The target was precorrin-6A/cobalt-precorrin-6A reductase from Pseudomonadota.

Target sequence: VIAATHPYAARISQNAVIATEATKIPLVRLERPLWEKQPGDNWIDIANETEAARAIPPGENVFLALGRQHIAPFAKRADVHFVIRMIDPPEVTLPRHCEIILARPGDYDAEADFLTGRRIGLIVSRNSGGTVSYAKIGAARDLALPVMMIARPPVAAKTVVATVPQAIAFARSVLNF

Starting minibinder: MKEIIESLFDRLERLLQLFYEESGKYEPGDMPLELYKSIMRKISDTFNELEILTAIYNYEQSQ

Modelled complex:
Amino acid sequence: VIAATHPYAARISQNAVIATEATKIPLVRLERPLWEKQPGDNWIDIANETEAARAIPPGENVFLALGRQHIAPFAKRADVHFVIRMIDPPEVTLPRHCEIILARPGDYDAEADFLTGRRIGLIVSRNSGGTVSYAKIGAARDLALPVMMIARPPVAAKTVVATVPQAIAFARSVLNF
Amino acid sequence: MKEIIESLFDRLERLLQLFYEESGKYEPGDMPLELYKSIMRKISDTFNELEILTAIYNYEQSQ
């Protein structure tokens, strides 16, 4: 249970973890609620990025909204054109046919324009539950585009809460204050 | 003592809110690791301090 096996060493930084010094086991994990599927969504549930890469139809024009740390499994698909958005330049082997865009997620209008302007036919995303990153999901819905939704990895924790007030309430309860 | 403890809970809440806001600006896999570590270290330190002070406060109240 040392720091090297800490939950955020190789993971998406979408979760806050509170752990006691004595146990090193996460006491409570703050996780955003999952986005829930809405009428009109065409979501394809996929276990991980490797399976997503295998499932992409040949010749497809695919938007990877996964960040630079999750791109590597797609590099083997030379028959797919990828549009890849990330904040910082990649340090991994890229797919043979790709466009790199260094940007943060936009609002709904920006995401809709982006998806149409690049003739995207499929989106690969994780279910972050984030408000800002949801814009692409809403845009995809209105454009009738399929989304490969990558499952959240399971995590060990004594308690999982969805909101900051819940995390504080739990902390008060544990500390008897 | 009670006021100090409440101030630390307020700090913990603000740190968690900061994390919630900052993490929401990034796609999964894009949040800078050092930003994540910095916020998480501060959360951990604040909680550890709360753990110590609440234990002392509760002991004193039980006397």
């Amino acid at each position: 249970v040392i720091a090297a096996t800490h939950p955020y060493a190789a993971r998406i930084s979408q979760n806050a973890v509170i752990a006691t010094e004595a146990t090193k086991i996460p006491l409570v994990r703050l996780e955003r609620p999952l986005w829930e599927k809405q009428p009109g969504d065409n979501w394809i549930d996929i276990a991980n990025e490797t399976e997503a890469a295998r499932a992409i139809p040949p010749g497809e024009n695919v938007f990877l909204a996964l960040g630079r740390q999750h791109i590597a499994p797609f590099a083997k698909r030379a028959d797919v054109h990828f549009v890849i958005r990330m904040i910082d330049p990649p340090e991994v082997t890229l797919p043979r046919h790709c466009e790199i865009i260094l940007a943060r997620p936009g609002d709904y209008d920006a995401e809709a324009d982006f998806l149409t302007g690049r003739r995207i036919g499929l989106i690969v995303s994780r279910n972050s539950g984030g408000t800002v990153s949801y814009a692409k999901i809403g845009a995809a819905r209105d454009l009738a585009l399929p989304v490969m939704m990558i499952a959240r990895p399971p995590v060990a924790a004594k308690t999982v809460v969805a909101t900051v007030p819940q995390a504080i309430a739990f902390a008060r309860s544990v500390l008897n204050f | 003592m009670k006021e100090i403890i409440e101030s630390l809970f307020d700090r913990l809440e603000r740190l968690l809110q900061l994390f919630y806001e900052e993490s929401g600006k990034y796609e999964p896999g894009d949040m800078p690791l050092e930003l994540y570590k910095s916020i998480m270290r501060k959360i951990s330190d604040t909680f550890n301090e709360l753990e110590i002070l609440t234990a002392i406060y509760n002991y004193e109240q039980s006397q």

All structures and effects on binding were computed, not measured.

## Mutant 1

G24A replaced a helix 1 glycine that grazed target Arg32, Val132 and Ser133, and P28G a loop proline resting on target Arg126 and Ser128. Predicted affinity was similar, so the starting design remained the baseline. Ala24 met target Val132, and the Gly28 backbone hydrogen-bonded to target Arg126, perhaps offsetting the lost proline packing.

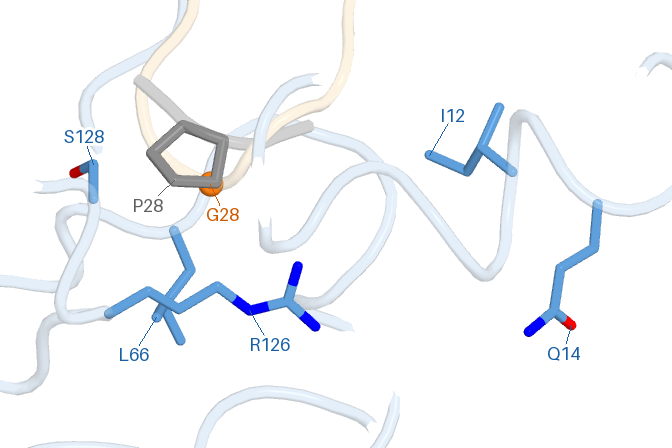
P28G near target Arg126 and Ser128, with the old side chain gray, the new residue orange and target residues blue. Each close-up shows one of several predicted models, with close polar atoms joined by dashes; some don't hold up in repeat predictions, and the text doesn't count them.

## Mutant 2

E6D shortened a helix 1 glutamate that salt-bridged target Arg172 and touched Phe177. L50P replaced a helix 2 leucine that only brushed target Leu175. In silico, the pair lowered affinity sharply and was dropped. No reliable pose emerged. Proline probably disrupted the helix, although the substitutions were not separated.

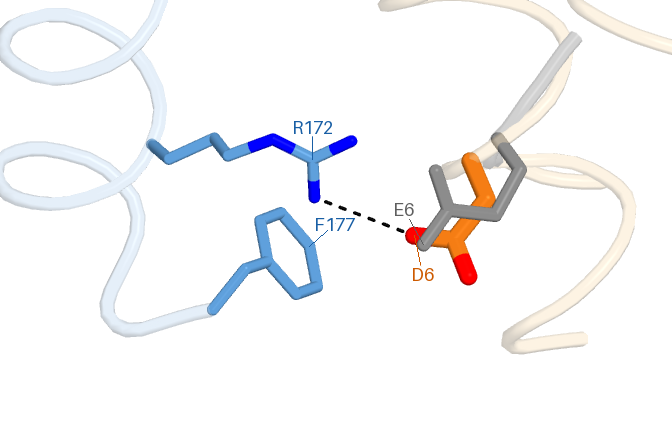
E6D beside target Arg172 and Phe177.

## Mutant 3

E21K reversed a helix 1 charge at the edge of target Arg32, while N58Q lengthened a helix 2 amide hydrogen-bonded to the target backbone at Leu175 and Asn176. Modelled binding was neither stronger nor weaker, and the baseline stood. Gln58 kept both bonds, suggesting that either amide fitted, and Lys21 found no lasting partner.

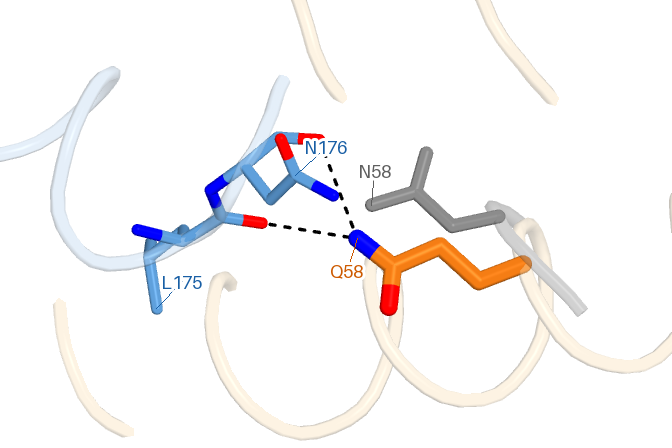
N58Q beside target Leu175 and Asn176.

## Mutant 4

Y20W enlarged a helix 1 tyrosine that lay against target Leu30, Arg32 and Val164 and hydrogen-bonded to the Ala162 backbone. E27W replaced a loop glutamate salt-bridged to target Arg85 and Lys136. Binding dropped, per the model, and neither was kept. Both tryptophans found packing, but that hydrogen bond and both salt bridges disappeared. Bulk apparently could not replace polar pairing.

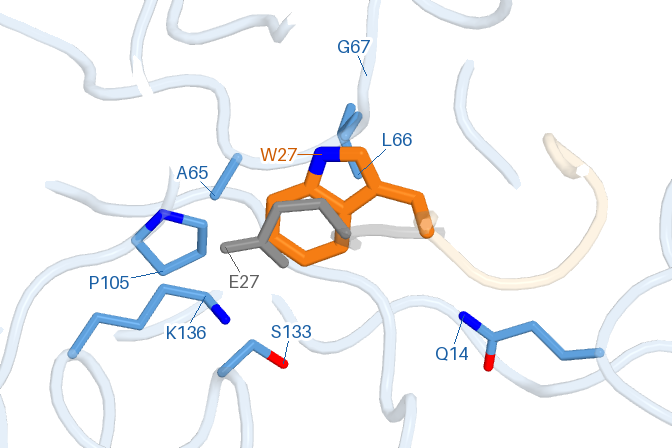
E27W among target Ala65, Pro105, Ser133 and Lys136.

## Mutant 5

Y26H and D30I altered the binder loop. Tyr26 had touched target Ile87 and hydrogen-bonded to Gln14 and Arg104, while Asp30 bonded to the target backbone at Arg68 and Ile87. Predicted affinity was lower than for the baseline, which stayed. His26 retained only target Ile87, and Ile30 made just glancing contacts. Losing hydrogen bonds plausibly loosened the loop.

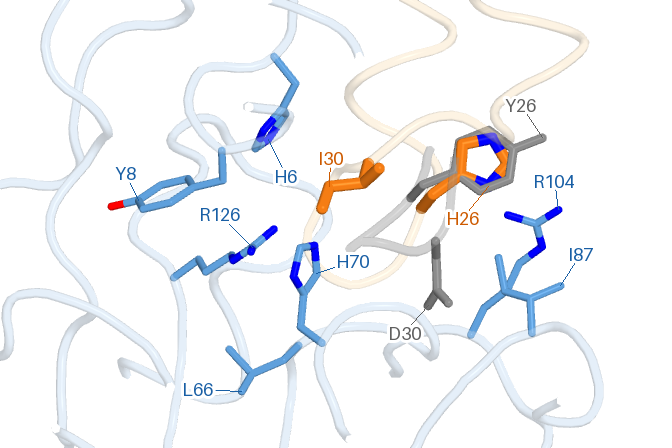
D30I and Y26H near target His70, Ile87 and Arg104, with the old binder overlaid on the new pose.

## Mutant 6

D30Q replaced the same backbone-binding aspartate, and N48K changed a helix 2 residue with no stable target contact. The computation indicated reduced affinity, so both were discarded. Lys48 remained unengaged. Gln30 preserved the packing but bonded to the target Arg85 backbone instead, and binder Tyr20 lost its bond to target Ala162. Position 30 seemed to prefer a short carboxylate.

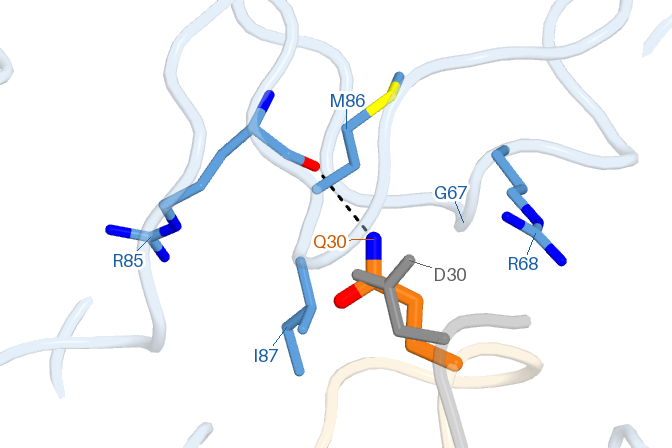
D30Q among target Gly67, Arg68, Arg85 and Ile87.

## Mutant 7

F19Y added a hydroxyl to a helix 1 ring lying on target Gln14, Asn15 and Ala16. G29P stiffened the loop where it skimmed target Leu66 through His70. The expected effect on binding was negligible, leaving the baseline unchanged. Tyr19 disengaged, while Pro29 met target His70 and binder Asp30 salt-bridged target Arg68. Gains and losses may have cancelled.

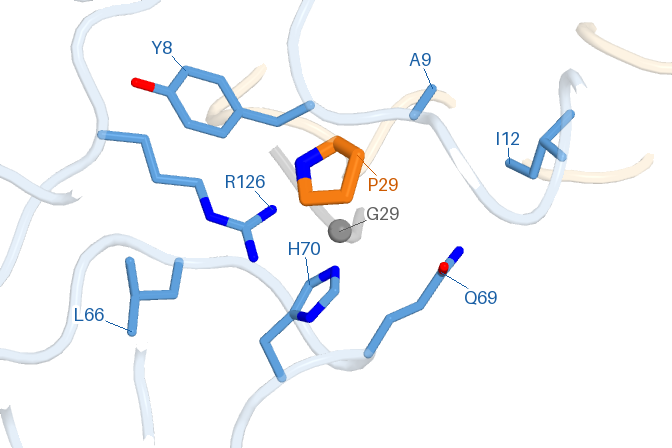
G29P near target Gln69, His70 and Arg126.

## Mutant 8

K25Y replaced a helix 1 lysine that brushed target Arg104 and Pro105, and G29D gave the lightly engaged loop glycine a carboxylate. Binding rose in the model, and this became the baseline.

Tyr25 settled against target Val132. Asp29 salt-bridged target Arg126, touched Tyr8, and hydrogen-bonded to Gln69, His70 and the Ala9 backbone. Binder Pro32 and Tyr36 also gained contacts. Adding an acid and removing a lysine likely suited this basic surface, though their shares were unresolved.

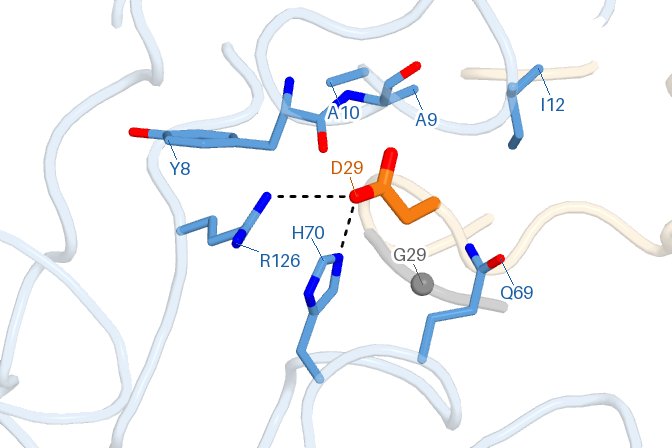
G29D among target Tyr8, Ala9, His70 and Arg126.

## Mutant 9

F19W enlarged the ring that now sat on target Ala4 and Thr5, and P32D replaced a loop proline touching target Ile87. Computed affinity was lower, so the baseline held. Trp19 lay on target Gln14, Asn15 and Ala16, Asp32 had no stable partner, and binder Ser23 lost target His6. Removing proline may have relaxed the loop and shifted the neighbouring helix.

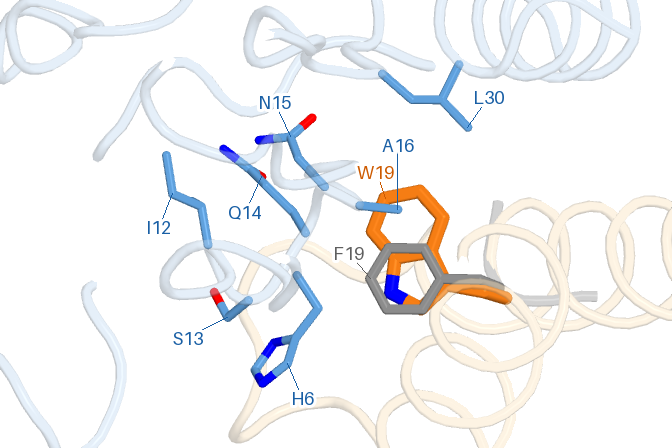
F19W near target Gln14, Asn15 and Ala16.

## Mutant 10

D29G removed the carboxylate linked to target Ala9, His70 and Arg126. Y36I replaced a helix 2 tyrosine that touched target Thr5 and bonded to the Ile12 and Ser13 backbone. In silico, affinity fell steeply, and the mutant was set aside. Both new residues merely grazed the target, probably because neither could supply side-chain hydrogen bonds.

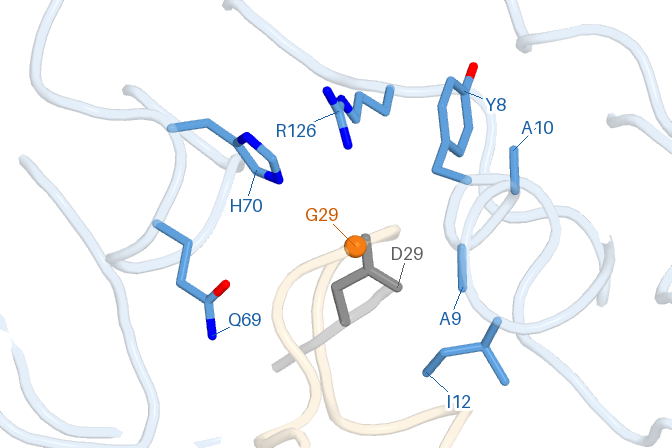
D29G near target Ala9, His70 and Arg126.

## Mutant 11

F19W again enlarged the ring on target Ala4 and Thr5, this time with P28G, which removed a proline contacting target His6, Tyr8, Arg126 and Ser128. The predicted effect was stronger binding, and both substitutions entered the baseline.

Trp19 stayed on target Ala4 and Thr5, and the Gly28 backbone bonded to target His70. Binder Glu22 gained a salt bridge to target Arg104, and binder Asp30 regained its bond to the target Arg68 backbone. Glycine may have let the loop reseat. Each substitution had appeared earlier without a gain, so context seemed to matter.

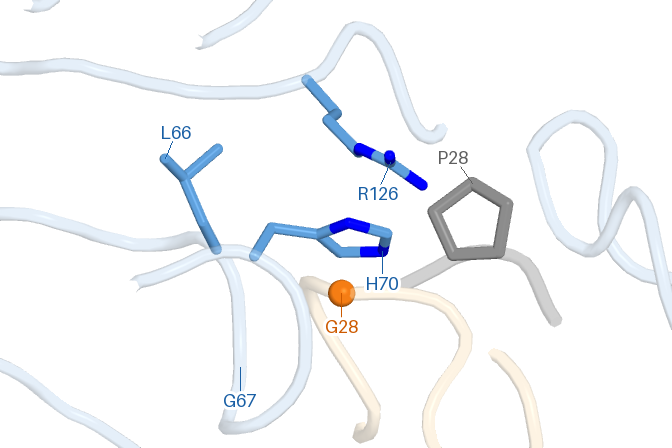
P28G near target His70 and Arg126, with the old binder overlaid on the new pose.

## Mutant 12

E51K and A55K put lysines on helix 2, where Glu51 touched target Leu175 and Ala55 had no regular partner. Modelled binding held steady, and neither was carried forward. Lys51 kept the contact, presumably through its aliphatic stem, while Lys55 stayed free.

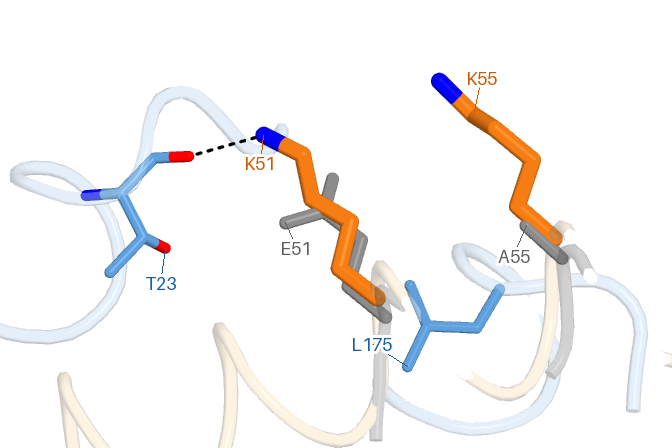
E51K and A55K with target Thr23 and Leu175.

## Mutant 13

E22Q and D29N neutralized the helix 1 and loop acids paired with target Arg104 and Arg126, respectively. Predicted affinity was lower, and the baseline was retained. Both salt bridges vanished, although Asn29 still nestled against target His6, Tyr8 and Ala9. Because the amides roughly preserved shape, lost charge at one or both sites was the likely cause.

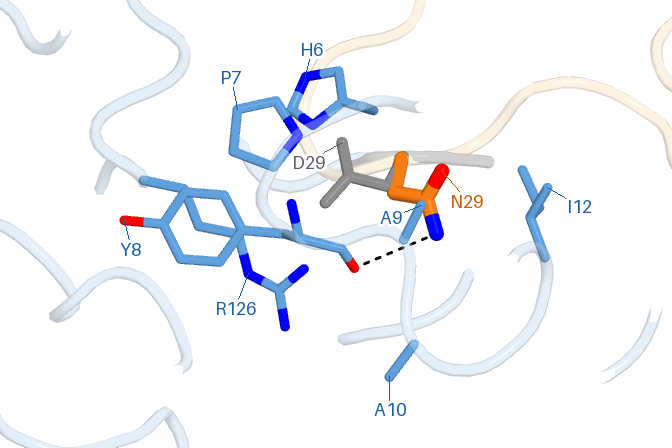
D29N among target His6, Tyr8, Ala9 and Arg126.

## Mutant 14

F9D replaced a helix 1 ring set against target Ala171, Arg172, Leu175 and Phe177. N58Q again extended the amide bonded to target Leu175 and Asn176. The calculation indicated much lower affinity, and the pair was rejected.

Asp9 salt-bridged target Arg172, which binder Glu6 lost, and Gln58 held only target Asn176. Since N58Q had been tolerated earlier, putting a charge in place of hydrophobic packing probably did most of the damage.

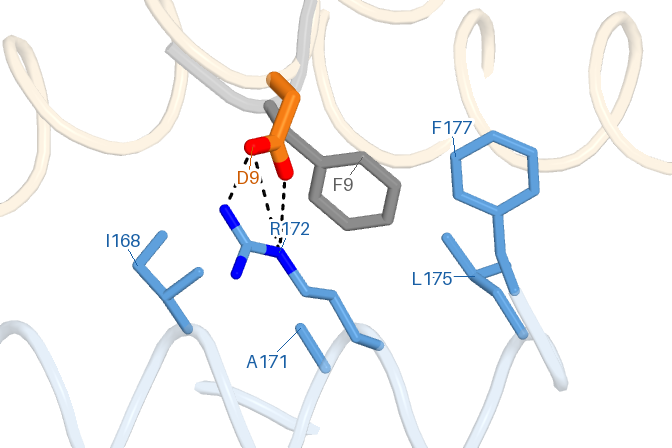
F9D among target Ala171, Arg172, Leu175 and Phe177.

## Mutant 15

E6F replaced the glutamate contacting target Arg172 and Phe177, and F47M a helix 2 ring on target Ala171 and Leu175. Expected binding was essentially unchanged, and the baseline stayed. Phe6 kept only target Phe177, and Met47 only target Ala171, suggesting that this salt bridge was dispensable.

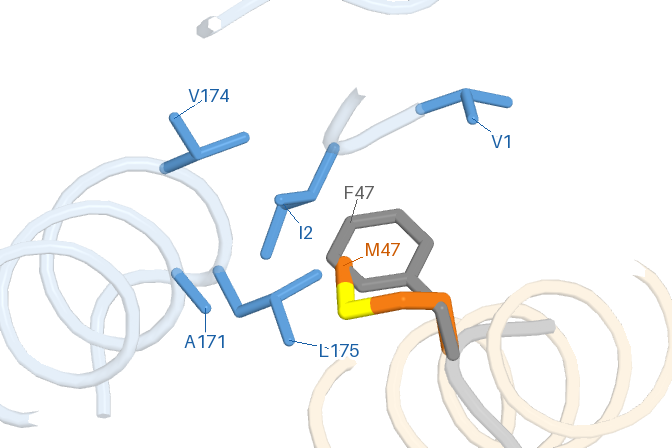
F47M near target Ala171, Val174 and Leu175.

## Mutant 16

L50K and T54S altered helix 2, where Leu50 brushed target Leu175 and Thr54 rested on target Leu175 and Phe177. Binding dropped heavily, per the model, and neither was kept. The pose was too uncertain for contacts to explain why. Both mutants lacking Leu50 fared badly, hinting that it supported the binder's fold, but it was never changed alone.

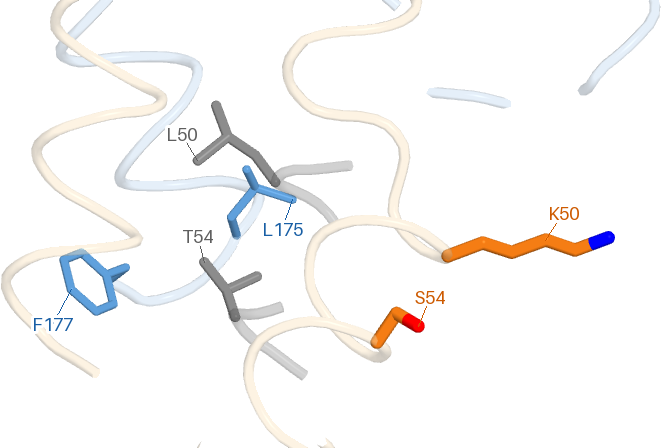
T54S and L50K near target Leu175 and Phe177, with the mutant overlaid on the earlier design's pose.

## Final design

Mutant 11 was the best predicted design, carrying F19W, K25Y, P28G and G29D relative to the start.

Final sequence: MKEIIESLFDRLERLLQLWYEESGYYEGDDMPLELYKSIMRKISDTFNELEILTAIYNYEQSQ

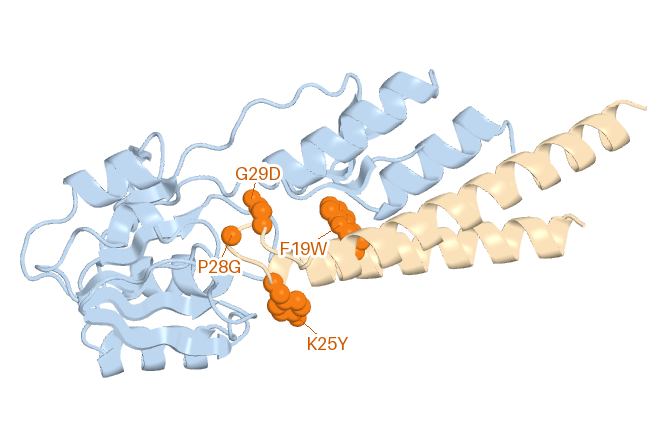
The final complex, with the target pale blue, the binder pale orange and side chains differing from the start as orange spheres.

The predictions favored an acidic binder loop: Glu27 paired with target Arg85 and Lys136, Asp29 with target Arg126, and a short Asp30 against the target Arg68 backbone. Binder Glu22 added a bridge to target Arg104. Flexible Gly28 and aromatics at binder positions 19, 20, 25, 26 and 36 completed this region, although paired substitutions left individual contributions uncertain.

Along the helices, the models favored hydrophobic side chains, notably binder Phe9 against target Ala171, Leu175 and Phe177, with binder Leu12 and Leu16 covering target Ile168. Binder positions 21, 47, 51 and 55 tolerated the substitutions tried. The predictions argued against neutralizing the loop acids, trading hydrogen bonds for bulk, placing a charge at position 9, or replacing binder Leu50 with proline or lysine.